The target is a RyR domain-containing protein from Micromonospora, and the sequence used here may represent just one of its domains.

Target sequence: MRRERETLSRQAHDIWAAKRLADGWRYGEARDDVEKTHPNLVAYEDLDDGDKSYDRELIDGTIRLLIKLGFRIGRDPT

The binder is a nanobody (VHH) that starts as: QVQLQESGGGLVQAGGSLRLSCAASGRTFSINSMGWFRQAPGKEREFVAAIALKYGSTYDADSVKGRFAISRDNAKNTVYLQMNSLKPEDTAVYYCAASTSILLSKRSSLYAYWGQGTQVTVSS

The site spans a helical face (His13, Asp14, Ala17, Ala18, Leu21, Ala22), a loop (Arg26, Tyr27, Glu29), and a stretch where loop residues Val42 and Ala43 lead into the helical, acidic pair Glu45 and Asp46. In the starting design, the binder's CDR2 lies by Arg26 and Tyr27, while CDR3 extends from the helical face to the acidic pair. Numbering is sequential along each chain and follows no antibody scheme. All structures and binding effects described here are computed, not measured.

In trial 1, Leu110→Glu in CDR3 is predicted to weaken binding. The leucine rests against the target's Glu45. The glutamate touches Ala43 instead and brings its negative charge close to that of Glu45, so repulsion is a likely part of the cost. A new contact between binder Arg107 and target Asp46 does not make up for it, and Leu110 stays.

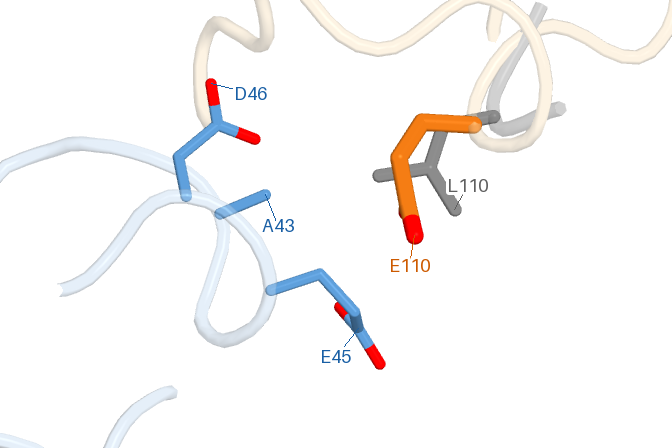
Leu110→Glu, with the old side chain in gray, the new one in orange, and target residues Ala43, Glu45 and Asp46 in blue. These views use one predicted model apiece and draw its polar contacts as dashes; the text goes by what most predictions agree on, which may be fewer bonds.

Trial 2 makes Ile102→Phe in CDR3, and predicted binding is essentially unchanged. Isoleucine contacts the target's Leu21, and the larger ring also reaches Asp14 and Ala18. Elsewhere, binder Ser57 gains a hydrogen bond to the target's Tyr27 backbone, and binder Leu103 meets Asp14. The extra contact brings no clear benefit, so the mutation is not kept.

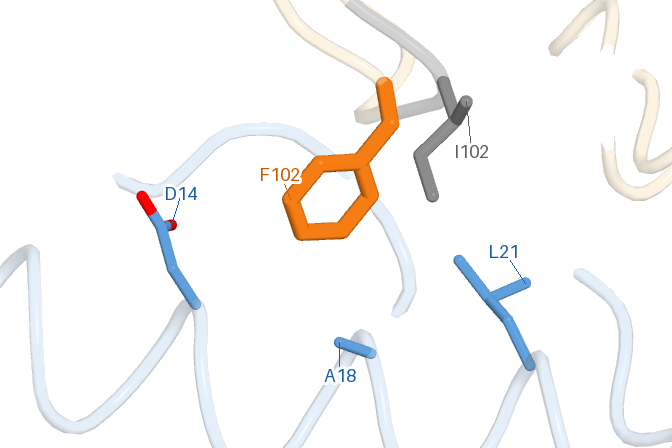
Ile102→Phe beside target residues Asp14, Ala18 and Leu21.

With Ser57→Pro in CDR2, trial 3, computed binding goes down. Either residue lies against the target's Arg26, so the contacts do not explain the loss. Proline removes a hydroxyl and restricts the backbone, and either change might suit this loop poorly.

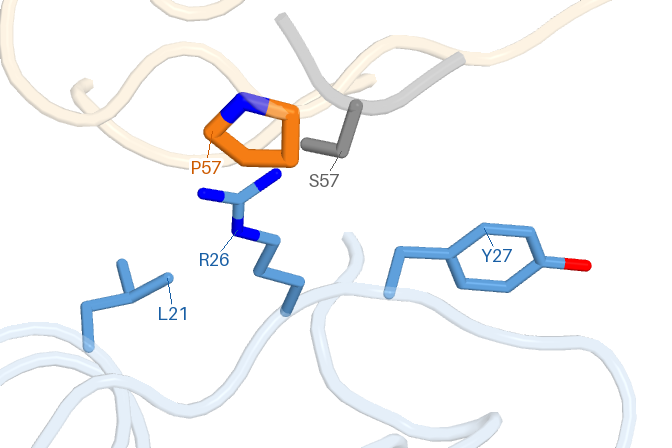
Ser57→Pro with target residues Leu21, Arg26 and Tyr27.

Trial 4, Tyr59→Lys in CDR2, is predicted to strengthen binding. The tyrosine sits against the target's Tyr27 and Val42 and hydrogen bonds to Asp46. Lysine gives up Val42 and Asp46 but stays alongside Tyr27 and hydrogen bonds to it, while binder Arg107 gains a salt bridge with Asp46. The benefit may come from this exchange of partners, which pairs the acidic residue with a positive charge. This becomes the best design so far, and Lys59 is carried forward.

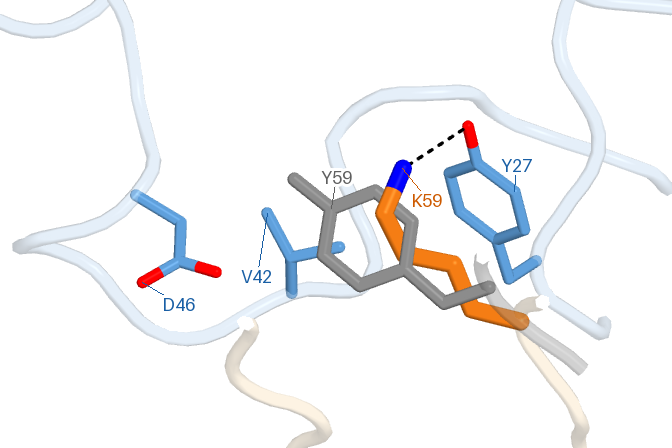
Tyr59→Lys with target residues Tyr27, Val42 and Asp46.

Ser105→Gly in CDR3, trial 5, is expected to reduce affinity relative to the Lys59 design. Serine hydrogen bonds to the target's Asp46, whereas glycine only grazes Ala43 and Asp46. Nearby, binder Leu110 trades target Glu45 for Ala43, and binder Leu103 picks up target Leu41. The lost hydrogen bond is the simplest explanation, although a more flexible loop could contribute.

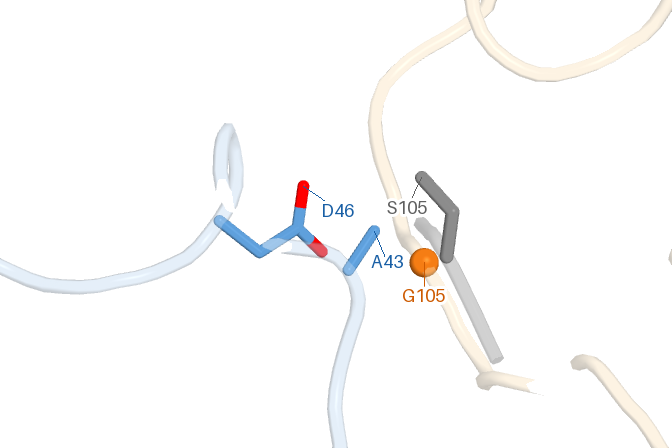
Ser105→Gly near target residues Ala43 and Asp46.

Trial 6 introduces Ser57→Met, and predicted binding is reduced. In the best design so far, Ser57 touches the target's Arg26 and hydrogen bonds to the backbone of Tyr27. Methionine spreads across Leu21, Arg26 and Tyr27 but loses that bond. Broader packing appears to be a poor substitute for a small, well-placed polar group.

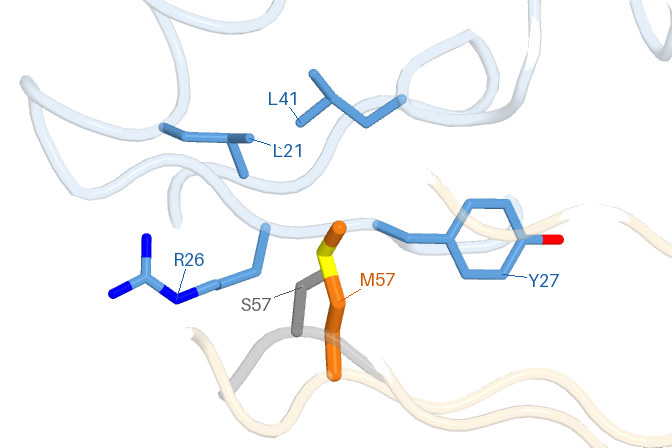
Ser57→Met among target residues Leu21, Arg26, Tyr27 and Leu41.

In trial 7, Leu103→Phe in CDR3 is expected to hurt binding. The leucine bridges parts of the site, touching the target's Asp14 and Ala17 on the helix and Val42 and Ala43 on the loop. Phenylalanine adds Ala18 and Leu21 but leaves Val42, and binder Ile102 loses its own contact with Leu21. The ring may be taking its neighbor's place instead of filling empty space.

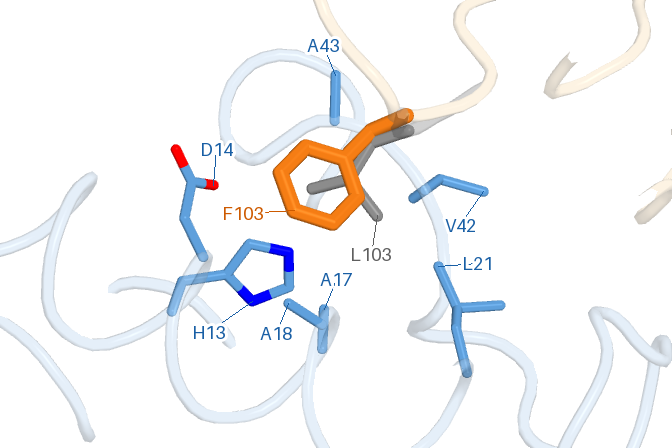
Leu103→Phe with target residues including Asp14, Ala17, Ala18, Leu21, Val42 and Ala43.

After Ser57→Gln in trial 8, computed binding goes down. Glutamine remains against the target's Arg26 but does not reproduce the hydrogen bond to the Tyr27 backbone, and binder Tyr55 loses contact with target Leu21. Polarity alone seems insufficient here, probably because the bond depends on serine's short reach.

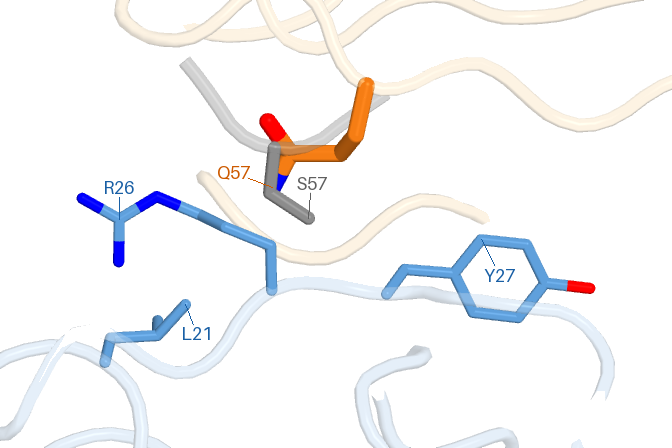
Ser57→Gln beside target residues Leu21, Arg26 and Tyr27.

Trial 9, Ser105→Ala, is predicted to weaken binding. Alanine makes only faint contact with the target's Ala43 and Asp46, and the hydrogen bond to Asp46 disappears, though binder Lys106 now leans on that residue. Because alanine removes the hydroxyl without adding glycine's flexibility, the missing hydroxyl is the likely cause for both mutations.

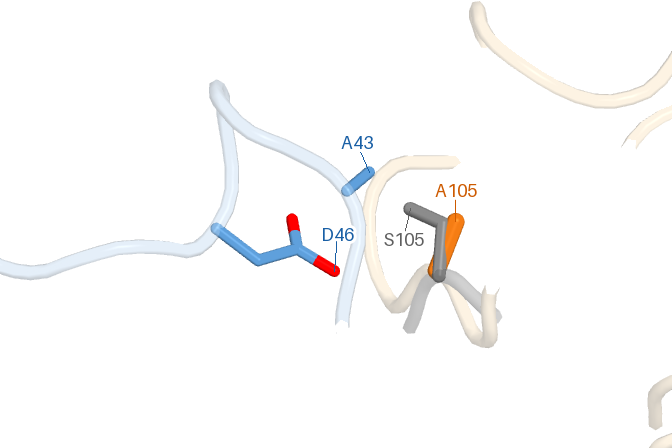
Ser105→Ala with target residues Ala43 and Asp46.

Tyr55→Trp in CDR2, trial 10, leaves predicted binding about the same. Tyrosine lies over the target's Leu21 and Ala22. Tryptophan keeps Leu21 and exchanges Ala22 for Arg26, while binder Leu103 gains contact with target Leu41. The trade appears to be even, and Tyr55 is retained.

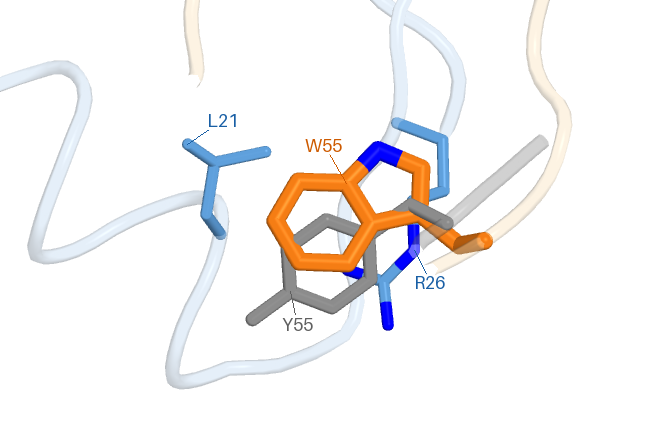
Tyr55→Trp near target residues Leu21 and Arg26, with the old binder laid onto the new pose.

In trial 11, Leu110→Trp is expected to reduce affinity greatly. As with glutamate at this position, packing moves from the target's Glu45 to Ala43. Tryptophan is uncharged, so repulsion cannot account for both results. Together they suggest that leucine's fit against Glu45 matters, although that contact alone hardly explains so large a loss.

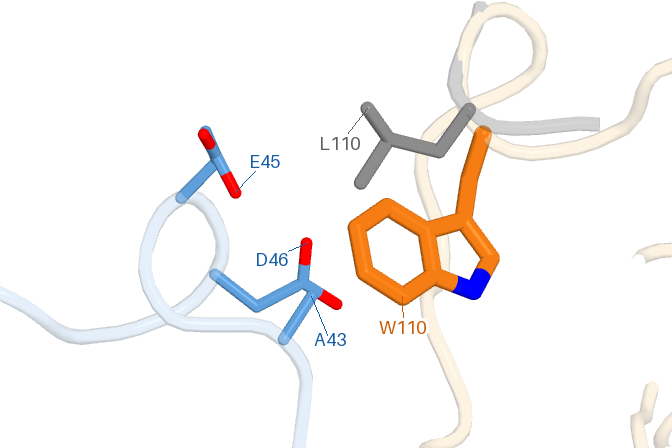
Leu110→Trp beside target residues Ala43, Glu45 and Asp46.

Trial 12 makes Ser57→Glu, and computed binding goes down sharply. Glutamate touches the target's Arg26 without forming a salt bridge, and the hydrogen bond to the Tyr27 backbone is lost. An unpaired charge that must shed water at the interface may explain why this costs more than glutamine. A neighboring arginine does not guarantee a good home for an acid.

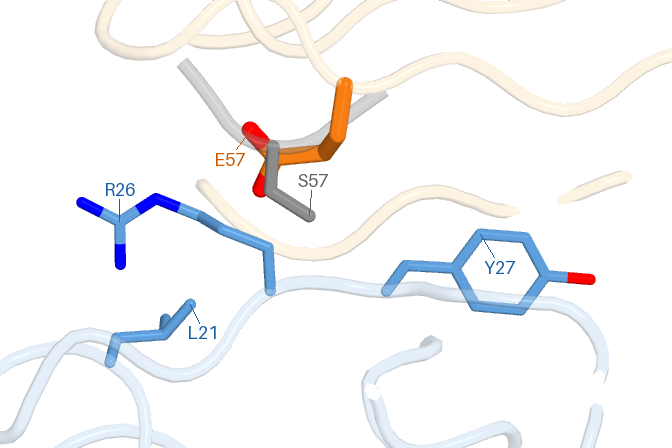
Ser57→Glu with target residues Leu21, Arg26 and Tyr27.

With Tyr55→Phe in trial 13, predicted binding is reduced. Only a hydroxyl is removed, yet the ring leaves the target's Leu21 and Ala22 and settles against Arg26. The contacts do not establish whether this relocation causes the loss.

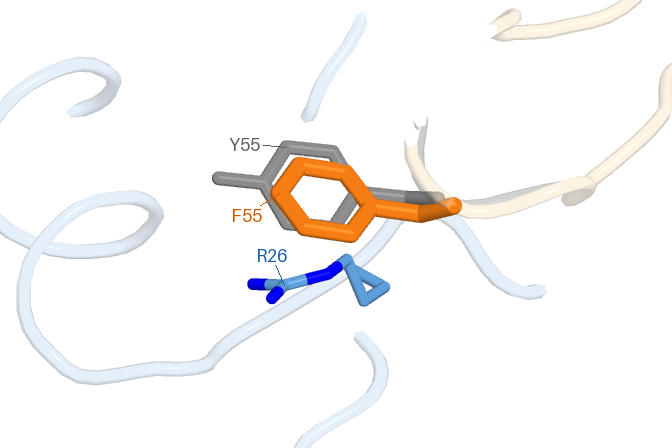
Tyr55→Phe near target residue Arg26, with the old binder laid onto the new pose.

Leu104→Glu in CDR3, trial 14, is predicted to weaken binding severely. Leu104 forms a main-chain hydrogen bond with the backbone of the target's Ala43. Glutamate loses it and merely brushes Asp46, and the binder shifts on the target. Binder Ile102 and Leu103 gain some packing, but Lys59 parts from target Tyr27, and framework Lys65 loses its salt bridge with target Glu29. Placing an acid near the acidic patch plausibly dislodges the loop, so a side chain can matter even when the contact runs through the backbone.

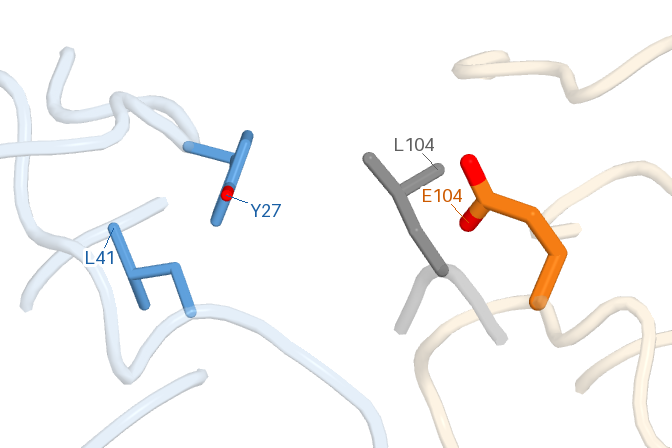
Leu104→Glu with target residues Tyr27 and Leu41.

In trial 15, Tyr55→Val makes little difference to computed binding. Valine gives up the target's Leu21 and Ala22 and scarcely reaches Arg26, while binder Leu103 gains target Leu41. Tyrosine's packing on the helix therefore seems dispensable, and its loss cannot by itself explain the phenylalanine result. The mutation is not kept.

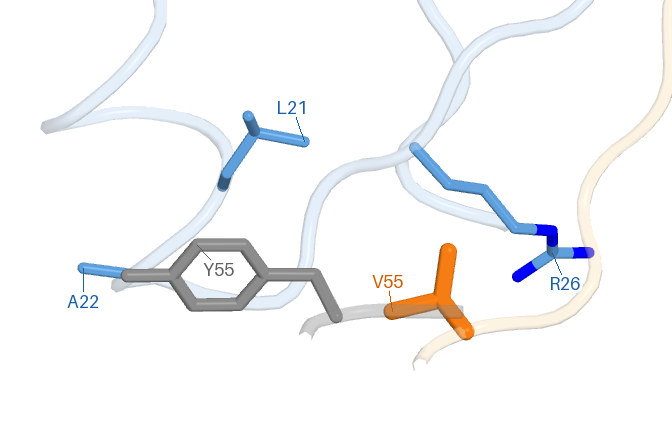
Tyr55→Val beside target residues Leu21, Ala22 and Arg26.

Trial 16, Thr58→Trp in CDR2, is expected to enhance affinity. Threonine and tryptophan each have only marginal contact with the target's Tyr27, so the contacts do not explain the gain. An indirect effect on the loop bearing Ser57 and Lys59 is possible but unproven. Trp58 joins Lys59 in the best design so far.

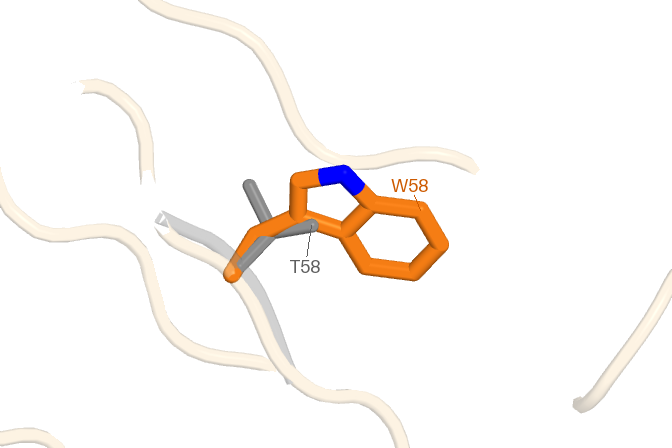
Thr58→Trp, with no target residue close enough to be drawn.

Trial 17 applies Lys59→Leu to that design, and computed binding goes down. Leucine still touches the target's Tyr27 but cannot hydrogen bond to it, and binder Arg107 loses its salt bridge with target Asp46. This supports the idea that lysine's advantage comes from the polar interactions that accompany it.

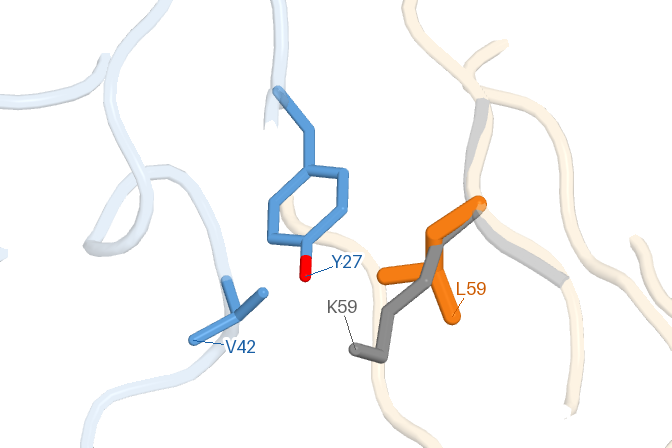
Lys59→Leu near target residues Tyr27 and Val42.

Lys59→Pro, trial 18, is expected to hurt binding badly. Proline stays against the target's Tyr27 without the hydrogen bond, and the disturbance spreads along CDR2. Binder Tyr55 leaves target Ala22, and binder Ser57 loses its hold on Arg26 and the Tyr27 backbone. Proline's constrained backbone probably distorts the whole segment.

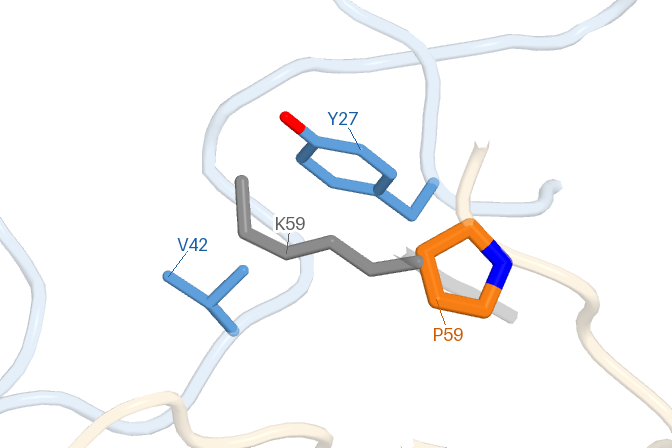
Lys59→Pro with target residues Tyr27 and Val42.

The best design overall carries Thr58→Trp/Tyr59→Lys. Its predicted binding is greatly improved over the start, and its interface is modelled with moderate confidence.

Final sequence: QVQLQESGGGLVQAGGSLRLSCAASGRTFSINSMGWFRQAPGKEREFVAAIALKYGSWKDADSVKGRFAISRDNAKNTVYLQMNSLKPEDTAVYYCAASTSILLSKRSSLYAYWGQGTQVTVSS

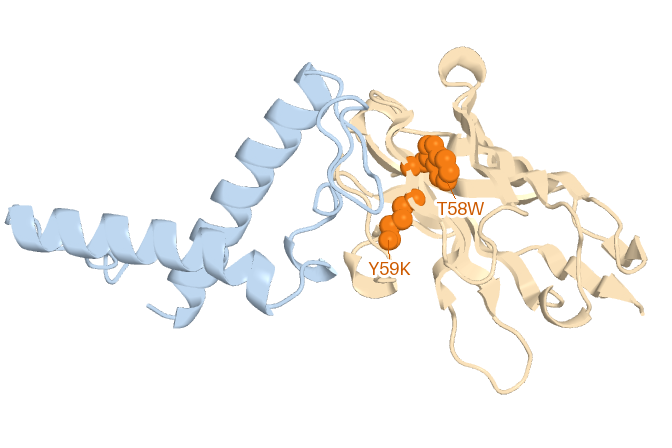
The whole final complex, with the target in pale blue, the binder in pale orange, and the side chains of Thr58→Trp/Tyr59→Lys as orange spheres.

Against this target, the predictions favor a CDR2 that makes precise polar contacts with the target's Tyr27: a small serine at 57 to reach its backbone, and a lysine at 59 to lie beside it and donate a hydrogen bond. Tryptophan is preferred to threonine at 58, for reasons that remain unclear. Position 55 accepts tyrosine, tryptophan or valine, though phenylalanine fares worse. In the framework, Lys65 pairs with target Glu29, while Asp62 places a like charge near it, with untested effect.

In CDR3, the predictions favor medium-sized aliphatic side chains, with Leu103 between the target's helix and Val42, Leu104 pairing its backbone with Ala43, and Leu110 against Glu45. Isoleucine and phenylalanine serve about equally at 102. The target's Glu45 and Asp46 are met by hydrogen bond donors and positive charge, supplied by the binder's Ser105 hydroxyl, Lys106 backbone and Arg107. The predictions argue against glutamate at binder positions 57, 104 and 110, proline at 57 and 59, longer side chains at 57, bulky aromatics at 103 and 110, and removal of the hydroxyl at 105.